Side-chain replacements in a nanobody against UPF0225 protein CGSHiGG_04185

The target is UPF0225 protein CGSHiGG_04185 from Haemophilus influenzae: MSEISTALSEDCPCQSSHHYADCCGKFHLRQAFPETAEQLMRSRYTAYVLKNIPYIVVTTVPSQQTLLKPRLLQEWADNTTWLGLEILKTESLTKTQSAVEFKAIFQGEECEQAHQERSIFVKIEDRWYFVDPTVSLPTMKQPCVCGSGKKFKHCCGGFL

The starting nanobody, numbered sequentially along its chain: EVQLVESGGGVVQPGGSLRLSCAASGFTIRYYSMYWYRQAAGIERELIARIFYIPFTTYVDSVKGRFTISRDNSENTMYLQMNSLRAEDTGLYYCAAGRGLLDETEENLYWGQGTLVTVSS

Backbone model:
């Protein structure tokens, strides 16, 4: 279950310097939708912190959503302690694809550790979605996961 | 065709060190969680260390502080640094890989053929 209601009065875990309610919380409550890939990335990081797996699922590219395993995502979230987020770079790749490179700090068994990732996001019908490279992907010649009708290699696949 | 190939096994005295490598081909390890298992004679193989694609690591108690799992995504290779080796560390060491954050079963993993480590005087 989500911990959204207990976090509303606190600083946002994504370290934007805004309160959760005014930052990622409005996206988790579907009162608004991220306008940039960075906003989406921050909201997904915060969703992992708050163990809001439904938000992770619905913000993944629609064609990949049934490939996710919510119980495994929940178990992973329950066993990971996130300590901070730093956005390193954002990049508009095309009008509908963007990259966000970030560093997320988590508690390792003996010390704090960092995970650095460059994530690809695609805009579909005015909504941003995460392109998940950890689930099955189409071949480079098959249609792209985003539903554009382009071959994967000439669309989102070209940036992965 | 996915392949994992272990190397670096051998014979070592108690207290010594070895560094095992697991080279992957046919896929990139970047989006994979990677594992080391070991199998002593007559015993089921056991998970001893894992490194997630987010580089969080875990170890069984018997190897904590002595073994270090690591990965080098640019070389498509995982490593196990084994220090302060003991006779009970003798066994066949396998690397394994699973896509994503967690795998539920060993049947869903890619496996190497194993490399033998013998700790004896």
């Amino acid at each position: 279950m989500s911990e959204i209601s207990t976090a509303l009065s606190e600083d946002c875990p994504c370290q934007s310097s805004h309160h959760y309610a005014d930052c990622c919380g409005k996206f988790h409550l579907r009162q608004a939708f991220p306008e940039t890939a960075e906003q989406l990335m921050r909201s997904r990081y915060t969703a992992y912190v708050l163990k809001n797996i439904p938000y992770i699922v619905v913000t993944t590219v629609p064609s990949q959503q049934t490939l996710l395993k919510p119980r495994l995502l929940q178990e992973w979230a329950d066993n990971t302690t996130w300590l901070g987020l730093e956005i390193l770079k954002t990049e508009s790749l095309t009008k509908t694809q963007s990259a966000v490179e970030f560093k997320a700090i988590f508690q390792g068994e003996e010390c704090e550790q960092a995970h650095q990732e460059r994530s690809i996001f695609v805009k579909i019908e005015d909504r941003w979605y995460f392109v998940d490279p950890t689930v099955s992907l189409p071949t480079m010649k098959q249609p792209c996961v985003c539903g554009s009708g382009k071959k994967f290699k000439h669309c989102c696949g070209g940036f992965l | 065709e996915v392949q994992l190939v272990e190397s670096g096994g051998g014979v070592v005295q108690p207290g010594g060190s070895l560094r095992l490598s697991c080279a992957a081909s046919g896929f990139t390890i970047r989006y994979y969680s990677m594992y080391w298992y070991r199998q002593a004679a007559g015993i089921e193989r056991e998970l001893i260390a894992r490194i997630f694609y987010i580089p969080f690591t875990t170890y069984v108690d018997s190897v904590k502080g002595r073994f270090t799992i690591s990965r080098d995504n640019s070389e498509n290779t995982m490593y196990l640094q084994m220090n302060s080796l003991r006779a009970e560390d003798t066994g066949l060491y396998y690397c394994a890989a699973g896509r994503g954050l967690l795998d539920e079963t060993e049947e869903n993993l890619y496996w190497g053929q194993g490399t033998l480590v013998t700790v004896s005087s």

All structures and binding changes here are computed predictions, not measurements.

1. Is G100H together with D103E, both in CDR3, a favourable change? Prediction: Yes, favourable. The starting nanobody has no reliable placement on the target, whereas this variant rests His100 against target Trp76 and Thr134 and pairs Glu103 with target Arg71 in a salt bridge. Histidine offers a ring where glycine has no side chain, and glutamate reaches farther than aspartate, so either could explain the gain. This variant becomes the parent, the design on which further replacements are made.

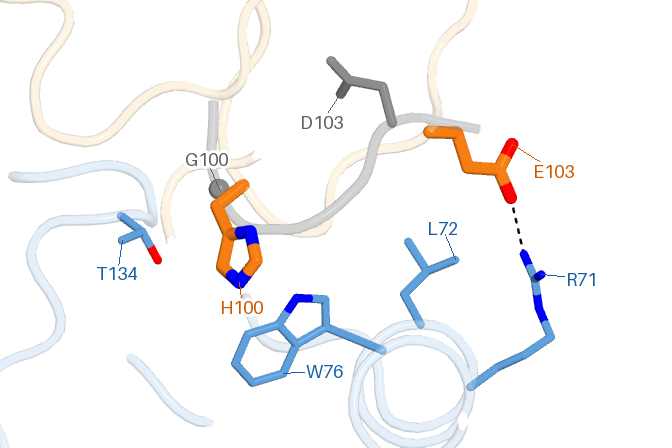
G100H and D103E near target Arg71, Leu72, Trp76 and Thr134, with old side chains gray, new ones orange and target residues blue. Throughout, dashed lines are the polar contacts of just the one model drawn; the description keeps to bonds found in a majority of the models.

2. What is the binding consequence of P55Y in CDR2? Prediction: Reduced binding. The parent's Pro55 sits against target Phe106 and His115, but the tyrosine variant finds no dependable pose. Proline is compact and restricts the backbone, so tyrosine may crowd the site or change the loop's shape. Pro55 stays.

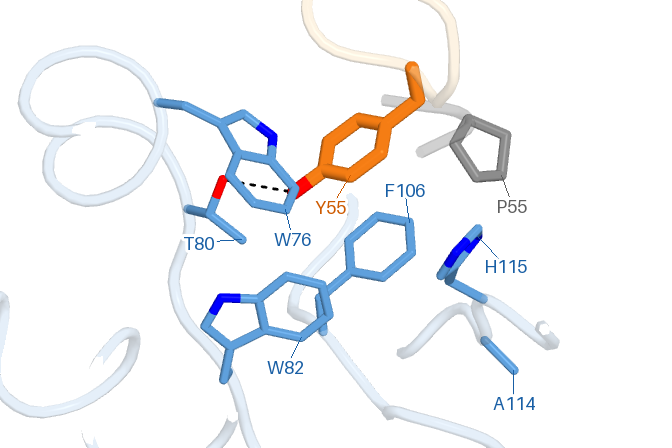
P55Y with target Trp76, Trp82, Phe106 and His115.

3. Does the CDR2 variant with I54Y and P55V gain or lose affinity? Prediction: It loses affinity. The parent's Ile54 nestles among target Trp76, Trp82, Phe106 and His115, with Pro55 sharing the last two, and the variant cannot be placed with confidence. This aromatic cluster may suit isoleucine better than a bulky phenol, although losing proline could be enough to explain the result. Neither replacement is kept.

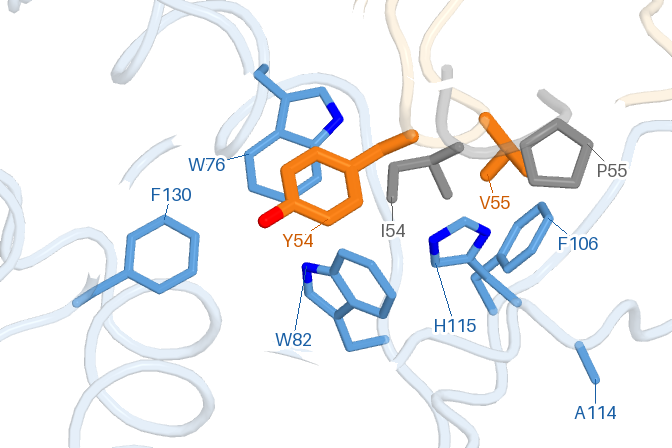
I54Y and P55V among target Trp76, Trp82, Phe106 and His115.

4. Is binding preserved with Y53L and Y59K in CDR2? Prediction: No, it is reduced. In the parent, Tyr53 contacts target His115 and Thr134 and hydrogen-bonds to target Glu117, while Tyr59 only grazes target Glu109. The variant's position is uncertain. Leucine lacks both the ring and the hydroxyl, making Y53L the likelier cause, but the two effects cannot be separated. Both tyrosines remain.

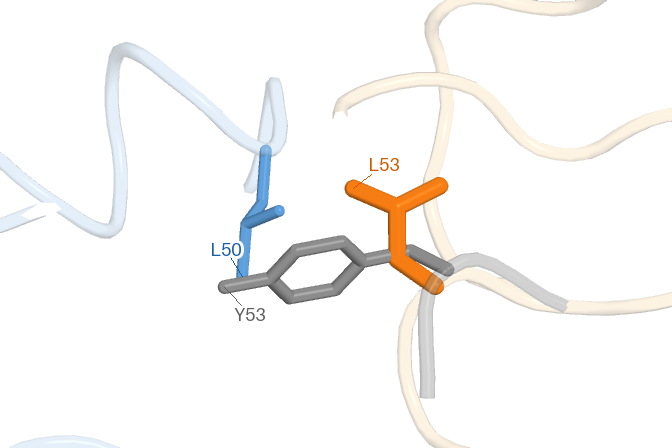
Y53L with target Leu50, the old binder superimposed on the new pose.

5. How does F56G in CDR2 affect target engagement? Prediction: Probably weaker engagement. Binder Phe56 leans on target Phe106 in the parent, and no convincing complex emerges with glycine. Removing the side chain gives up that contact and may also loosen the loop. The parent is unchanged.

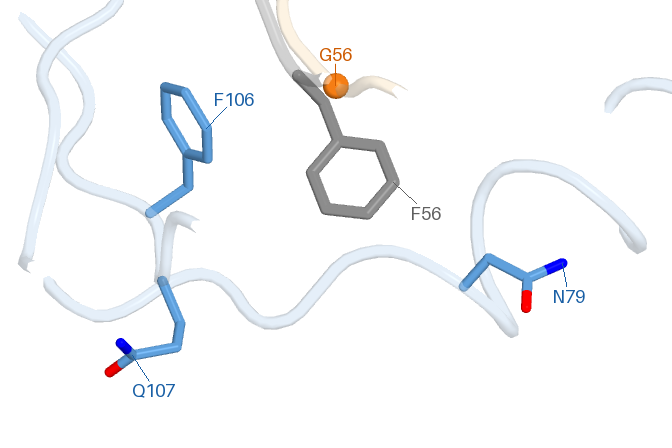
F56G with target Asn79, Phe106 and Gln107.

6. Could you say whether P55G in CDR2 favours binding? Prediction: No, it is unfavourable. The parent's proline touches target Phe106 and His115, while the glycine variant has no well-defined pose. Since both a larger and a smaller residue do worse here, crowding alone seems an incomplete explanation, and proline's shape or stiffness probably matters. The replacement is dropped.

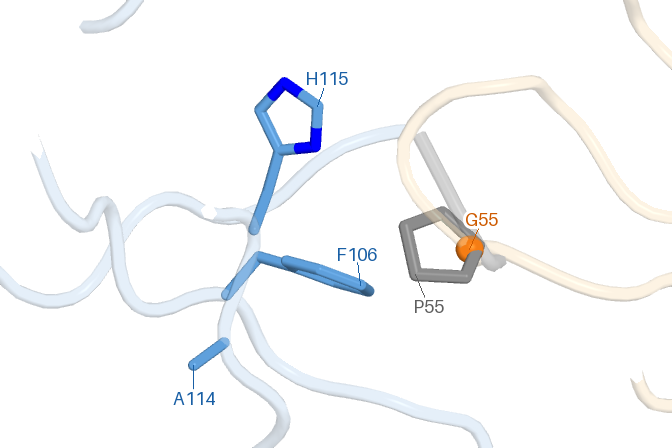
P55G with target Phe106, Ala114 and His115.

7. What do H100T and L102F in CDR3 mean for binding? Prediction: Reduced binding. The parent's His100 lies against target Trp76 and Thr134, and its Leu102 just brushes target Leu72. With both replaced, the nanobody has no trustworthy placement. Threonine may be too short to cover histidine's contacts, or phenylalanine may fit poorly at the edge of the site. The parent stands.

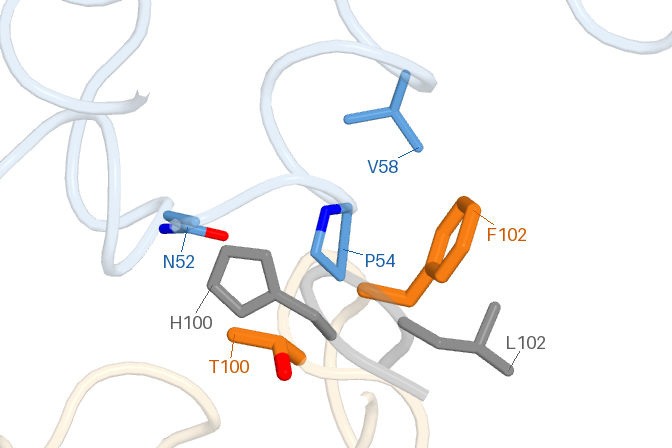
H100T and L102F with target Asn52, Pro54 and Val58, the old binder overlaid on the new pose.

8. Does the F56K variant, altered in CDR2, gain or lose affinity relative to the parent? Prediction: It gains affinity, by a large margin. Where Phe56 meets only target Phe106, Lys56 keeps that contact, adds target Trp76 and hydrogen-bonds to the backbone of target Asn79. Binder Phe52 also comes to rest on target Trp76. Lysine plausibly suits this spot because its hydrocarbon stem can lie along aromatic rings while its amino group reaches a backbone carbonyl. This variant is the new parent.

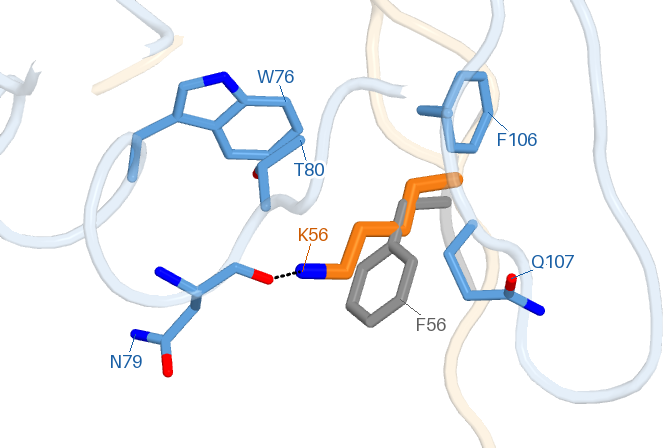
F56K with target Trp76, Asn79, Thr80 and Phe106.

9. Is binding preserved with Y31Q in CDR1? Prediction: No, it is greatly reduced. The parent's Tyr31 lies against target Pro133 and Thr134, and glutamine leaves the pose unresolved. Aromatic rings often pack well on proline, and a flexible amide probably cannot supply the same broad surface. Tyr31 is retained.

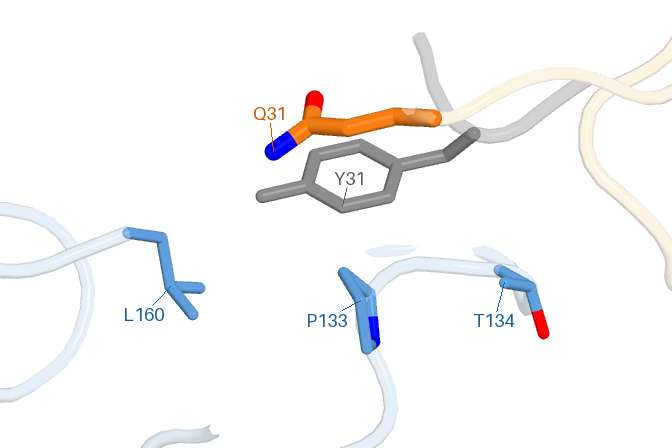
Y31Q with target Pro133, Thr134 and Leu160.

10. Is affinity gained or lost with I54D in CDR2 and E103Q in CDR3? Prediction: Much affinity is lost. In the parent, Ile54 occupies the target's aromatic cluster and Glu103 forms the salt bridge to target Arg71. No reliable arrangement is found for the variant. Aspartate would bring a charge into largely nonpolar surroundings, and glutamine removes the charge that complements arginine, so either or both may be responsible. Neither is carried forward.

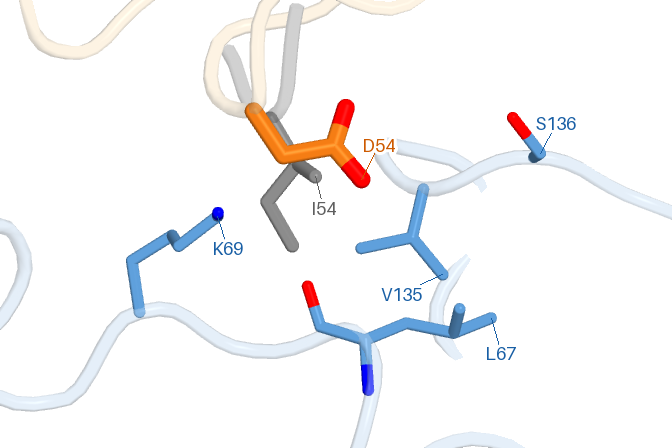
I54D with target Leu67, Lys69, Val135 and Ser136, the old binder superimposed on the new pose.

11. With Lys56 now in the parent, is P55G a favourable change? Prediction: No, it is strongly unfavourable. A pose is obtained this time, but proline's packing against target Phe106 and His115 gives way to glancing contact with target Phe106 and Gln113. Elsewhere, binder Tyr53 loses its hydrogen bond to target Glu117, framework Lys64 its salt bridge to target Glu109, and binder His100 its contact with target Trp76. Binder Arg99 and Leu102 gain packing on target Thr134 and Leu72, respectively, and binder Glu104 gains a salt bridge to target Arg71, but these do not compensate. Such widespread shifts suggest that proline helps position the whole interface, and it stays.

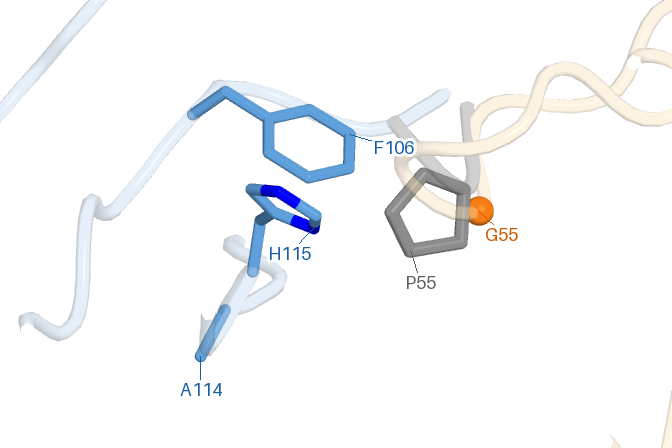
P55G beside target Phe106, Ala114 and His115.

12. What is the binding consequence of Y53V with K56I in CDR2? Prediction: Sharply reduced binding. Besides their packing, the parent's Tyr53 hydrogen-bonds to target Glu117 and its Lys56 to the backbone of target Asn79. The variant has no credible docked position. Both new side chains are shorter and nonpolar, so lost reach or lost hydrogen bonding may contribute, though neither replacement can be singled out. The parent is kept.

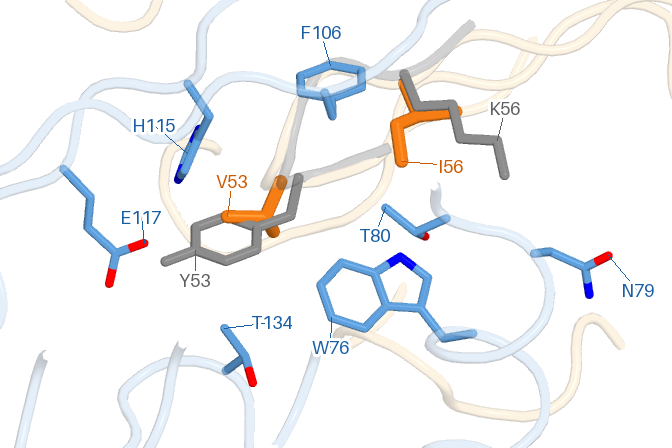
Y53V and K56I with target Trp76, Asn79, Phe106, His115, Glu117 and Thr134.

13. Does combining Y31Q in CDR1 with R99L in CDR3 raise or lower affinity? Prediction: It lowers affinity greatly. The parent's Tyr31 and Arg99 cover one target loop, the first at Pro133 and Thr134 and the second at Val135, and the variant cannot be reliably positioned. Y31Q alone already causes a large predicted loss, so this says little about leucine at position 99. Both replacements are discarded.

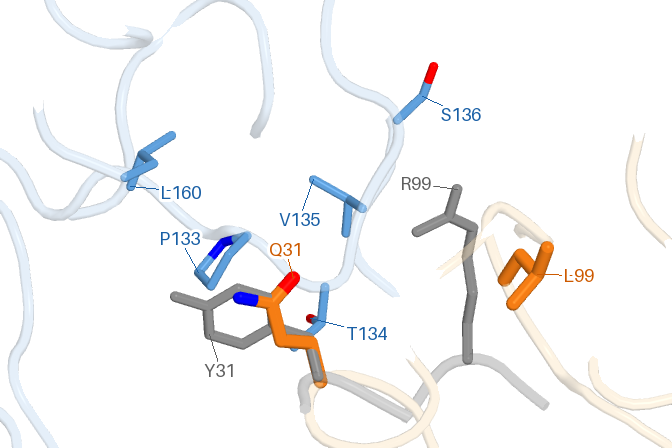
Y31Q and R99L with target Pro133, Thr134, Val135 and Ser136.

14. Is binding preserved with Y53N in CDR2 and L101Y in CDR3? Prediction: No, it falls steeply. In the parent, Tyr53 meets target His115, Glu117 and Thr134, while Leu101 sits on a helical patch of target Leu72, Leu73 and Trp76. The variant yields no clear binding mode. Asparagine may offer too little surface, or tyrosine may be too bulky for the patch. The parent remains as it is.

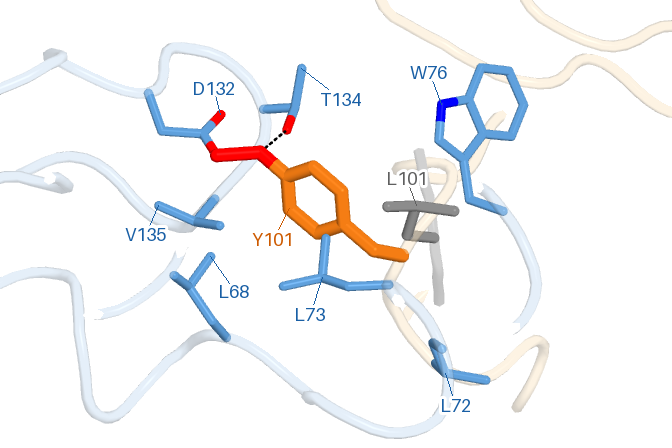
L101Y with target Leu68, Leu72, Leu73 and Trp76.

15. What does S33H in CDR1 do to target engagement? Prediction: Probably stronger engagement. Ser33 makes no consistent target contact, whereas His33 reaches target Trp76. Binder Tyr53 also gains contact with that tryptophan, giving up target His115 and the hydrogen bond to target Glu117. Binder Lys56 leaves the tryptophan and adds a hydrogen bond to target Thr80. The gain may come from surrounding the indole with more rings, and the bond to Glu117 appears dispensable. This variant becomes the parent.

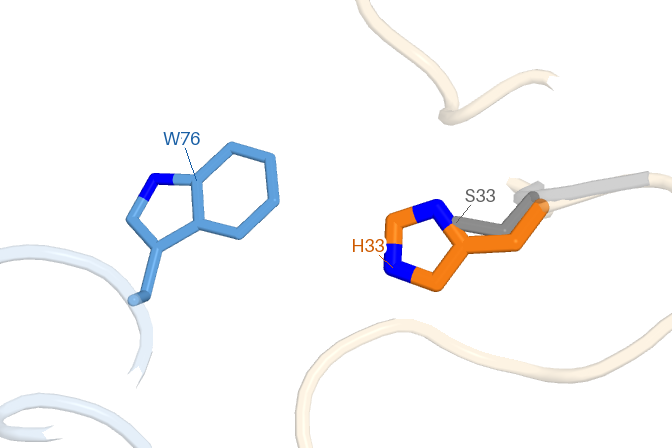
S33H with target Trp76.

16. Is Y53D in CDR2 a favourable replacement? Prediction: No, it is highly unfavourable. Tyr53 now rests on target Trp76 and Thr134, and with aspartate the complex has no dependable geometry. A short, charged side chain probably cannot stand in for the ring's packing. This agrees with the leucine, valine and asparagine variants at this position, although each of those carries a second replacement. Tyr53 stays.

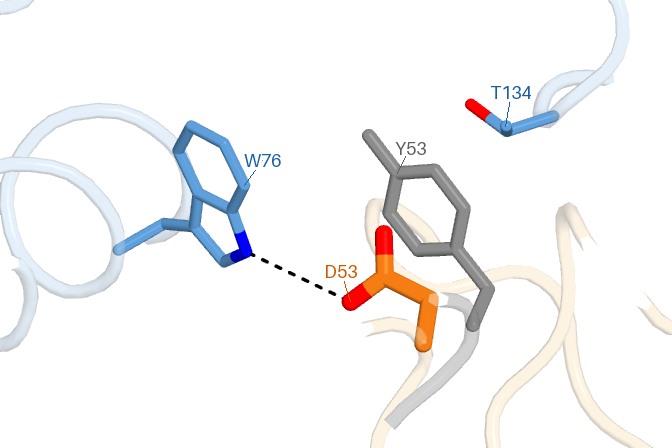
Y53D with target Trp76 and Thr134.

17. How would you summarise the effect of F52T in CDR2? Prediction: Reduced binding. Threonine touches target Trp76 as phenylalanine does, so the local contact does not explain the result. Nearby, binder Pro55 loses its packing on target Phe106 and His115, and binder Lys56 its hydrogen bond to target Thr80. New backbone hydrogen bonds, from binder Ile54 to target His115 and binder Tyr59 to target Glu109, do not make up the difference. The phenyl ring may help hold CDR2 in place, and it is retained.

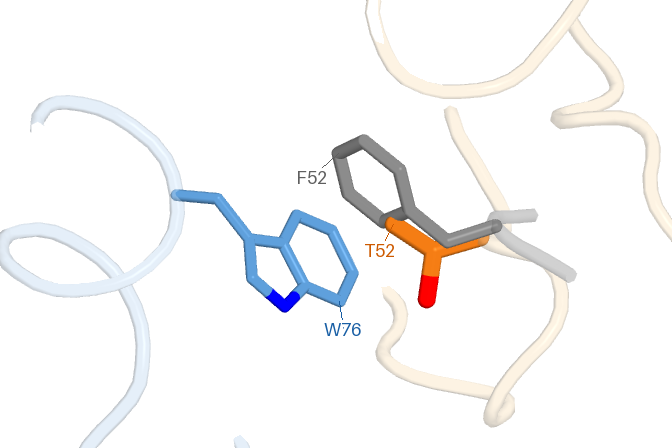
F52T with target Trp76.

The best design overall is variant 15, which carries S33H, F56K, G100H and D103E. It is predicted to bind far better than the starting nanobody, with moderate confidence in the modelled interface.

Its sequence: EVQLVESGGGVVQPGGSLRLSCAASGFTIRYYHMYWYRQAAGIERELIARIFYIPKTTYVDSVKGRFTISRDNSENTMYLQMNSLRAEDTGLYYCAAGRHLLEETEENLYWGQGTLVTVSS

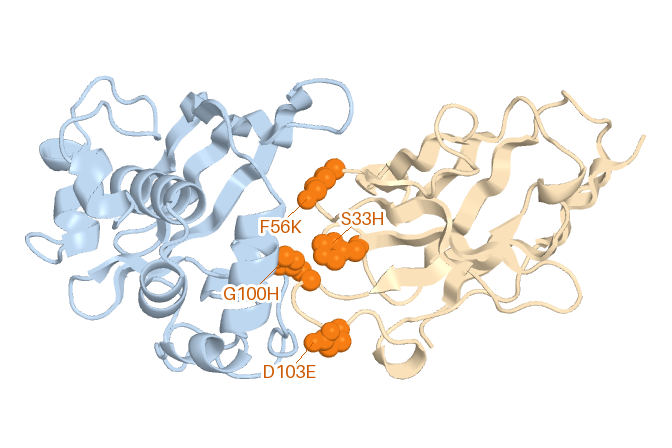
The final complex, with the target pale blue, the binder pale orange and the side chains that differ from the start as orange spheres.

What does this target want from a binder? The predictions favour close packing around its aromatic residues. Target Trp76 is surrounded by the rings of binder His33, Phe52, Tyr53 and His100. The binder's nonpolar Ile54 fits among target Trp76, Trp82, Phe106 and His115, with a rigid Pro55 beside it. At binder position 56, the preferred side chain is lysine, long enough to touch target Phe106 and tipped with a hydrogen-bond donor for target Asn79 and Thr80.

Around this centre, the favoured design sets an aromatic Tyr31 on target Pro133 and Thr134, Arg99 on target Val135, and a nonpolar Leu101 on target Leu72 and Leu73. Salt bridges join binder Glu103 to target Arg71 and binder Lys64 to target Glu109. Support is firmest at binder positions 31, 33, 52, 53, 55 and 56, where single replacements isolate the effect. The predictions argue against exchanging the rings at 31, 52 or 53 for smaller polar side chains, replacing Pro55 or removing the side chain at 56, and, less certainly, against adding charge or bulk at 54.